Q: What surface of the bacterial Clp protease adapter ClpS does this nanobody cover?

Target: MSDDIPSEDGESGLTVQEARPKLRHPPRFKVLLLNDDYTPMDFVVEVLEGFFGMNREKATQVMLQVHTRGVGVCGVYTKDIAETKVAQVNDYARTNQHPLMCTMEEA

Starting nanobody: QLQLVESGGGLVQAGGSMRLSCAASRNIEYDIMGWHRQAPGKQRELVAKILKDLAIYADSVKGRFTISRDNTKNTVYLQMNSLKVEDTAVYYCAAWDYRRNRRYWGQGTQVTVSS

Co-folded model of the target and the binder:
Amino acid sequence: MSDDIPSEDGESGLTVQEARPKLRHPPRFKVLLLNDDYTPMDFVVEVLEGFFGMNREKATQVMLQVHTRGVGVCGVYTKDIAETKVAQVNDYARTNQHPLMCTMEEA
Amino acid sequence: QLQLVESGGGLVQAGGSMRLSCAASRNIEYDIMGWHRQAPGKQRELVAKILKDLAIYADSVKGRFTISRDNTKNTVYLQMNSLKVEDTAVYYCAAWDYRRNRRYWGQGTQVTVSS
């Protein structure tokens, strides 16, 4: 079954390339929290709830992943949104005097 | 499978400056690199760590120490200014490959601050 946009070509008839650029989805980025020996677990849960919209159960699950695996995925976003989240979390952590690090990488 | 070699330690007078270097045996662009120290009779403590452009410092060294790196040389630096006797310690370079959850330590370099 084909549900391609009618810019003309299915699998057998894709012989014409449009003159306009094709739409592509923007690259996606994972936002990551990284474990350390000093940031309290309840602060990590607070960050996950407040900046990433997780309920307590999900935030606790992700916090435990950070603790046990060293890294946890907080969400996947477009580049601009991921950059904003990273900056907000790092600033919040520093304001609260915790060494928690947040970063991002292409998914 | 990562080797870290510290250099630059020694004796310095209080108020002085010193730069430590840590040469890594491979690209460290995606590792958390850091400096820890252990003073006589005390537990090892974090001094500074860096990942990409994000640097974090212990409160006791903020404003005096700067961690940086040169990816073309696979080297991490700790610039220490306004040194105090309390900064006397063995300084260790550390790396954390968080994707593989592996940690590596250098052998340490002595920093002695005399009054």
């Amino acid at each position: 079954m084909s549900d391609d946009i009618p810019s003309e070509d299915g699998e057998s008839g894709l012989t014409v390339q449009e003159a306009r650029p094709k739409l592509r989805h923007p690259p996606r980025f994972k936002v990551l929290l990284l474990n350390d020996d000093y940031t309290p677990m309840d602060f990590v849960v607070e960050v996950l709830e407040g900046f990433f919209g997780m309920n307590r159960e999900k935030a606790t699950q992700v916090m435990l992943q950070v603790h046990t695996r060293g890294v946890g995925v907080c969400g996947v976003y477009t580049k601009d949104i991921a950059e904003t989240k990273v900056a907000q979390v790092n600033d919040y952590a520093r304001t609260n005097q915790h060494p928690l690090m947040c970063t991002m990488e292409e998914a | 499978q990562l080797q870290l070699v510290e250099s630059g330690g020694g004796l310095v007078q209080a108020g002085g400056s010193m730069r430590l270097s840590c040469a890594a045996s491979r690209n460290i662009e995606y590792d958390i690199m850091g400096w820890h120290r252990q003073a006589p009779g005390k537990q090892r403590e974090l001094v500074a760590k860096i990942l990409k452009d994000l640097a974090i410092y212990a409160d006791s060294v903020k404003g005096r120490f700067t961690i940086s790196r040169d990816n073309t040389k696979n080297t991490v630096y700790l610039q220490m200014n306004s040194l105090k006797v309390e900064d006397t310690a063995v300084y260790y370079c550390a790396a954390w490959d968080y994707r593989r959850n592996r940690r590596y330590w250098g052998q340490g370099t002595q920093v002695t601050v005399s009054s």

A: It covers a patch of strands and the neighboring loops and helices. Binder Ile32, Trp96 and Tyr98 gather around target Leu34, while Lys49, Leu51, Leu54 and Ile56 of the binder's CDR2 surround target Met101. Numbering runs sequentially along each chain, without an antibody scheme. All structures and binding changes here come from computation rather than measurement.

Q: What does Lys49Gln+Tyr98Phe+Asn101Met do to the starting parent?

A: The modelled interface deteriorates sharply. In the parent, binder Lys49 lies against target Met101, Tyr98 covers target Leu32 and Leu34, and Asn101 grazes target Arg69. The mutant cannot be placed reliably, and no single mutation can be blamed.

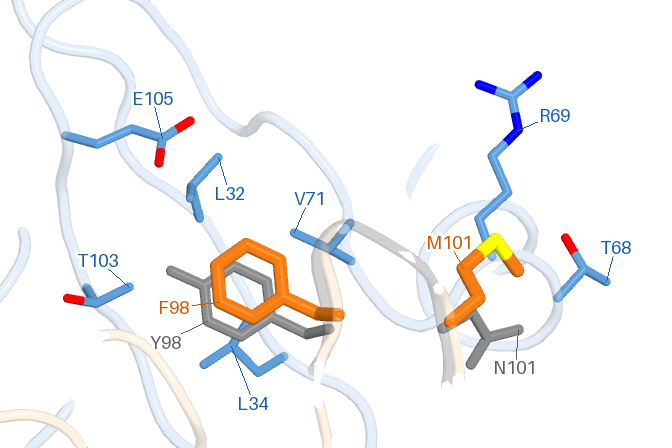
Tyr98Phe+Asn101Met is overlaid on the parent's pose, with old side chains gray, new ones orange and target residues, including Leu34 and Arg69, blue. Only one of the repeated predictions is pictured each time, with dashes for its possible hydrogen bonds; the text goes by what most predictions agree on, which may be fewer bonds.

Q: What about Leu54Asp?

A: It is predicted to diminish binding. The leucine rests against target Asn90 and Met101, whereas the mutant has no dependable placement. Trading hydrophobic contact for a charge may be costly in this parent.

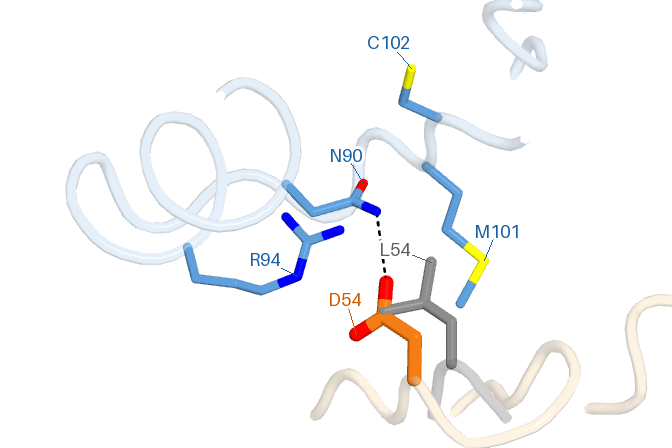
Leu54Asp is shown with target Asn90, Arg94 and Met101.

Q: And Arg102Glu?

A: The modelled interface improves, and this mutant becomes the parent. Neither side chain at this CDR3 position keeps hold of the target, so contacts do not explain why reversing the charge helps.

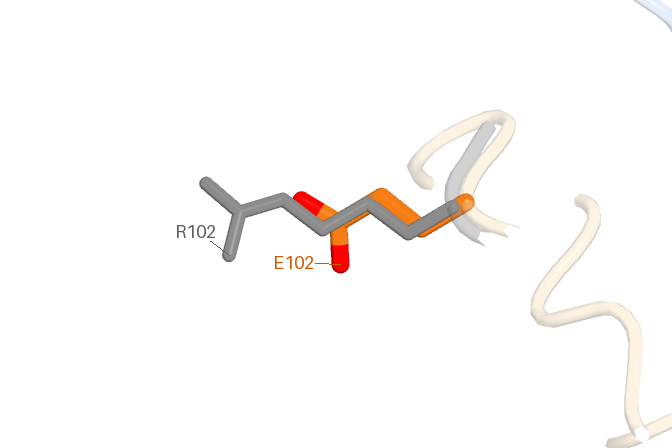
Arg102Glu is shown with no target residue near enough to draw.

Q: How does Ile56Phe fare?

A: It is predicted to boost binding and is carried forward. Isoleucine touches target Arg94, Pro99 and Met101; phenylalanine lies against target His98 and Pro99. A flat ring may suit that loop well enough to offset a lost hydrogen bond from binder Lys52 to the backbone of target Met104.

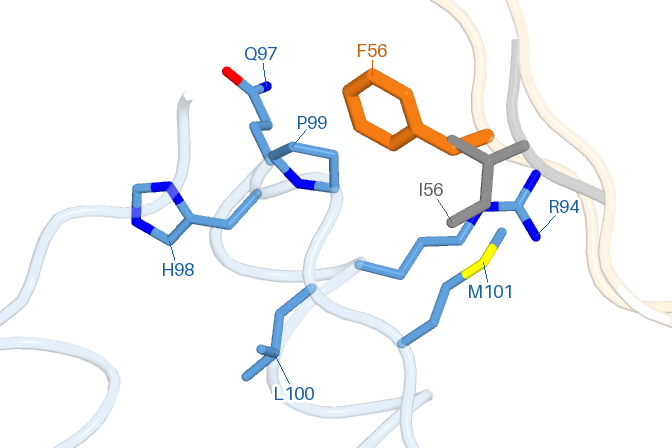
Ile56Phe appears beside target Arg94, His98, Pro99 and Met101.

Q: What happens with Leu54Tyr+Phe56Asp+Tyr98Phe?

A: Predicted binding diminishes greatly, and the parent stays. Binder Leu54 meets target Asn90 and Met101, Phe56 meets target His98 and Pro99, and Tyr98 meets target Leu34, but the mutant yields no trustworthy arrangement. Replacing a packed ring with a carboxylate is a plausible cause, though it is not isolated.

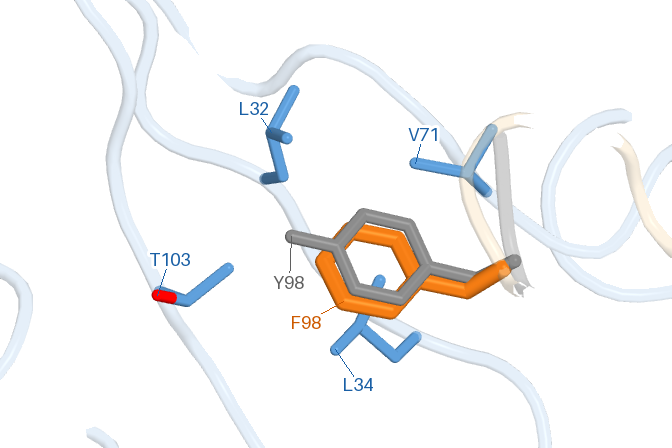
Tyr98Phe is overlaid on the parent's pose near target Leu32, Leu34 and Val71.

Q: And Ile32Val+Trp96Phe?

A: The modelled interface improves greatly, giving a new parent. In CDR1, isoleucine presses on target Leu34, while valine only brushes it and target Met101. In CDR3, phenylalanine keeps tryptophan's contacts with target Asn35 and Gly70 but leaves Leu34. Binder Tyr98 now reaches target Val71, and binder Asn101 hydrogen-bonds to the backbone of target Thr68. The smaller pair may let CDR3 settle closer, although their contributions cannot be separated.

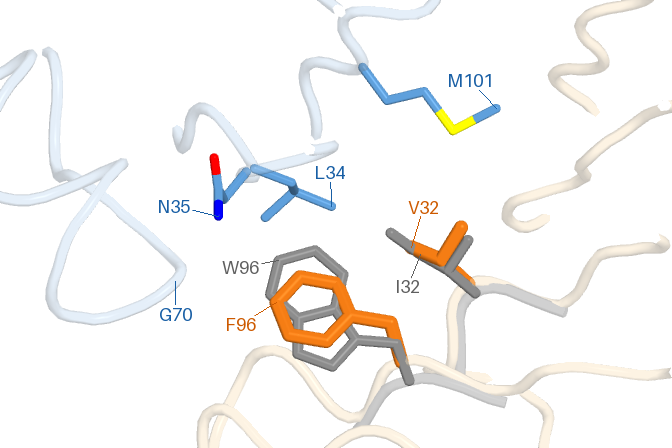
Ile32Val+Trp96Phe is shown with target Leu34, Asn35, Gly70 and Met101.

Q: What does Leu51Ile do?

A: It is predicted to diminish binding substantially. Leucine touches target Thr103; isoleucine also touches target Met101, and binder Tyr98 gains target Leu32. These added contacts do not explain the loss. Branching nearer the backbone may fit CDR2 poorly.

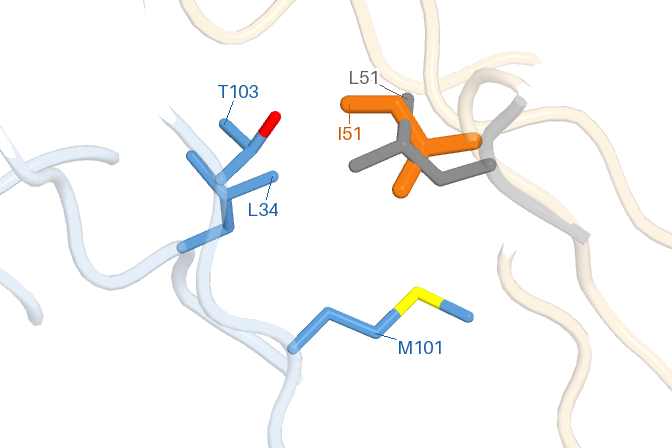
Leu51Ile appears with target Leu34, Met101 and Thr103.

Q: How about Tyr30Arg+Leu54Asp+Arg103His?

A: The modelled interface improves, and all three mutations enter the parent. Binder Arg30 skims target Glu105, where tyrosine has no lasting contact, and His103 gives up arginine's faint contacts with target Asn35, Asp36 and Asp37. Binder Asp54 leaves target Met101, keeps Asn90 and forms a salt bridge with target Arg94. That pairing may help, but Leu54Asp alone is unfavorable in the starting nanobody, so either its effect depends on context or its companions compensate.

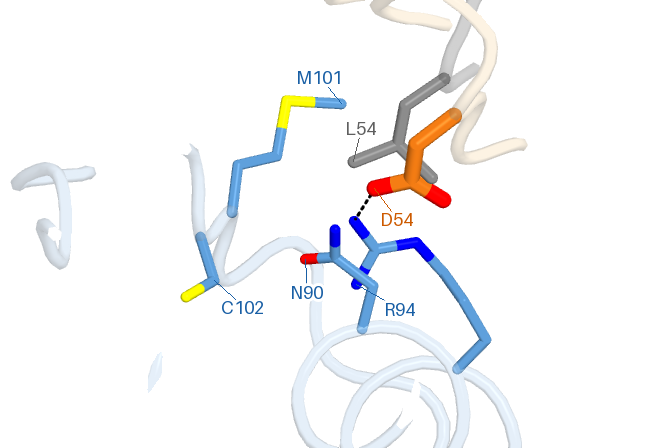
Leu54Asp is drawn beside target Asn90, Arg94 and Met101.

Q: What comes of Lys52Arg?

A: Predicted binding is essentially unchanged, so lysine stays. It hydrogen-bonds to target Thr103 and the Met104 backbone, whereas arginine merely grazes Thr103. Those bonds therefore seem dispensable.

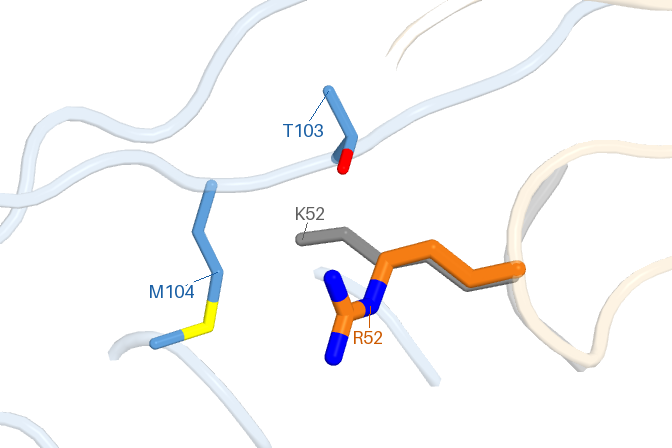
Lys52Arg is shown with target Thr103 and Met104.

Q: And Asp54Tyr?

A: The modelled interface holds level, and the parent keeps aspartate. Tyrosine loses the salt bridge to target Arg94 but lies along target Val86, Ala87 and Asn90. Broader packing may make up for the lost charge pair.

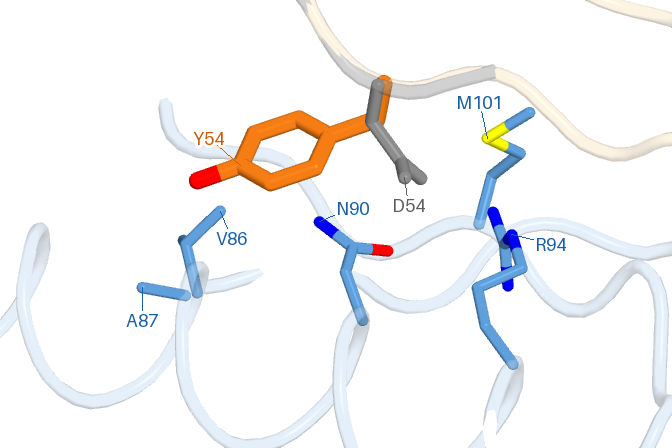
Asp54Tyr appears with target Val86, Ala87, Asn90 and Arg94.

Q: What about Val32Trp?

A: The modelled interface deteriorates severely. In this parent, valine sits against target Met101; with tryptophan, no convincing complex emerges. The large ring probably lacks room.

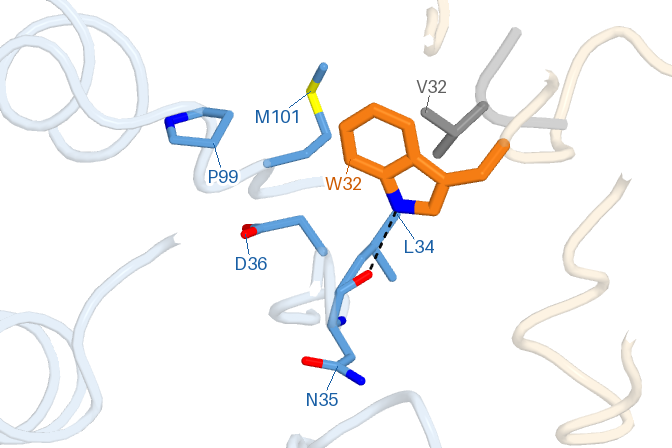
Val32Trp is shown with target Leu34, Asn35 and Met101.

Q: How does Ile50Pro fare?

A: It is predicted to diminish binding greatly. Either residue only brushes target Met101, but the neighbors shift. Binder Lys49 loses its salt bridge to target Asp36 and its contact with target Pro99, and binder Leu51 trades target Thr103 for Arg94. Binder His36 gains packing and a hydrogen bond with target Tyr38, apparently too little compensation. Proline, with its constrained backbone and missing amide hydrogen, may distort CDR2.

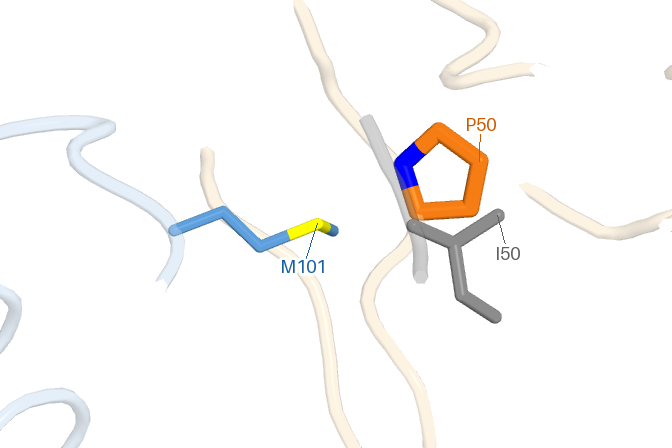
Ile50Pro is drawn beside target Met101.

Q: What happens with Leu51Ala+Asp54Trp+Phe96Gln?

A: The modelled interface deteriorates. Alanine keeps target Met101 but loses Thr103. Tryptophan exchanges the salt bridge for packing across target Val86, Ala87, Asn90 and Asp91. Glutamine replaces ring contacts on target Asn35 and Gly70 with a hydrogen bond to the Asn35 backbone. Binder Lys52 also loses its bond to target Thr103, and binder Tyr98 releases target Glu105. A looser hold on that strand may be responsible, but no mutation can be singled out.

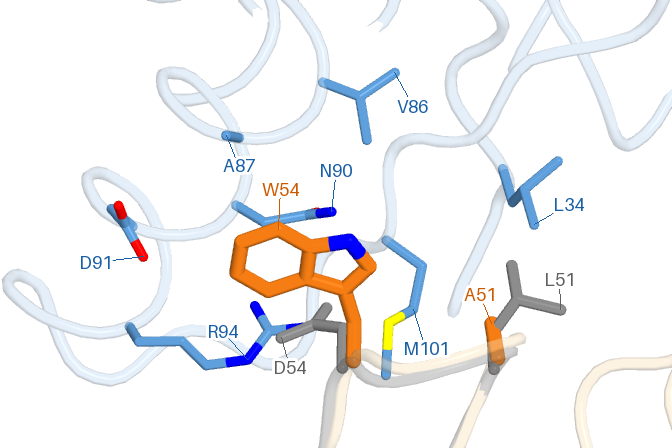
Leu51Ala+Asp54Trp appears with target residues including Val86, Asn90, Asp91 and Met101.

Q: And Arg30Asn+Leu51His?

A: Predicted binding hardly moves, and the parent stands. Asparagine drops arginine's light touch on target Glu105, which binder Tyr98 also releases. Histidine leaves target Met101 but stays against target Thr103 and adds a hydrogen bond to it, perhaps balancing the losses.

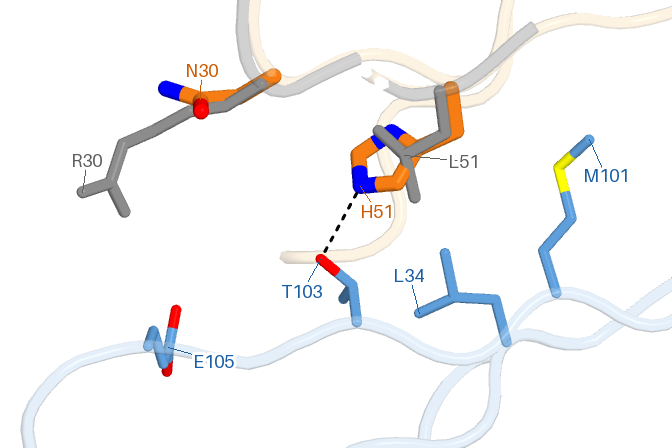
Arg30Asn+Leu51His is shown with target Met101, Thr103 and Glu105.

Q: What does Ala55Tyr do?

A: The modelled interface is about as good as before, so alanine remains. It lightly touches target Arg94 and Met101. Tyrosine hydrogen-bonds to Arg94 through its own backbone, and binder Asp54 gains a bond to target Asn90. The ring itself seems to add little.

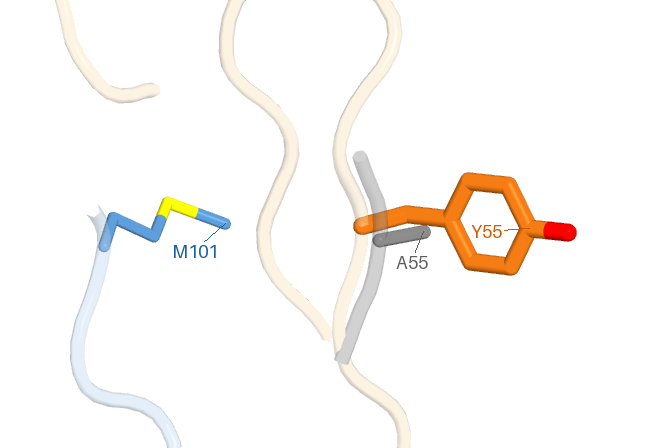
Ala55Tyr appears beside target Met101.

Q: How about Tyr98Trp?

A: It leaves predicted binding much the same and is not kept. Both rings cover target Leu34, Val71, Thr103 and Glu105. Tryptophan adds target Leu32 but lacks tyrosine's hydrogen bond to Glu105, and binder Lys52 loses its bond to the backbone of target Met104. The gain and losses may cancel.

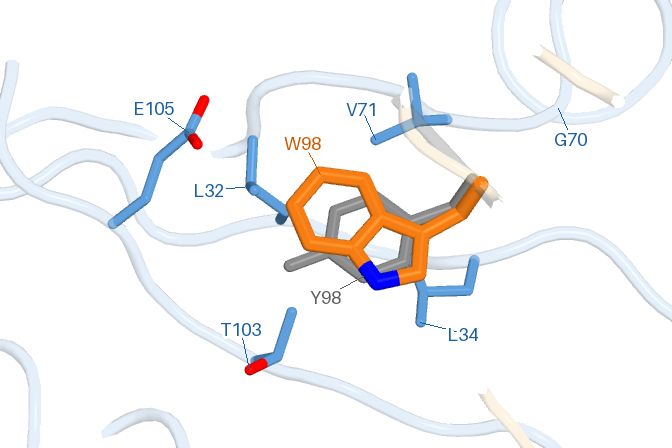
Tyr98Trp is shown with target Leu32, Leu34, Val71, Thr103 and Glu105.

Q: Which design comes out best overall?

A: The one carrying Tyr30Arg+Ile32Val+Leu54Asp+Ile56Phe+Trp96Phe+Arg102Glu+Arg103His. Its interface is confidently predicted and greatly improved over the starting model.

Final nanobody: QLQLVESGGGLVQAGGSMRLSCAASRNIERDVMGWHRQAPGKQRELVAKILKDDAFYADSVKGRFTISRDNTKNTVYLQMNSLKVEDTAVYYCAAFDYRRNEHYWGQGTQVTVSS

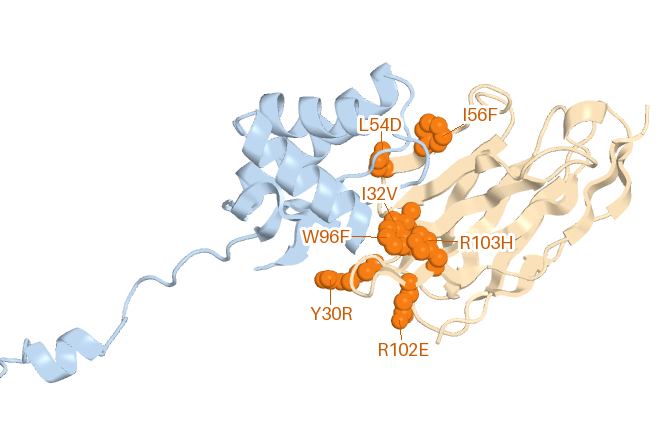
The final complex shows the target in pale blue and the binder in pale orange, with side chains that differ from the start as orange spheres.

Q: So what does ClpS want from a binder?

A: The predictions favor a snug, largely hydrophobic center. Small binder Val32 touches target Met101, and binder Leu51 spans target Met101 and Thr103. Aromatic binder residues surround them: Phe56 on target Arg94, His98 and Pro99, Phe96 on target Asn35 and Gly70, and tyrosine or tryptophan at 98 over target Leu34 and Val71.

Charge pairs complete the modelled interface, with binder Lys49, Asp54 and Arg99 meeting target Asp36, Arg94 and Glu105, respectively. None is shown to be essential alone, and tyrosine does about as well at binder position 54.

In the binder, the predictions disfavor tryptophan at 32, proline at 50, isoleucine at 51 and, less certainly, polar replacements for the rings at 56 and 96. They appear to favor side chains that fit the space and preserve the backbone's shape over those that simply add contacts.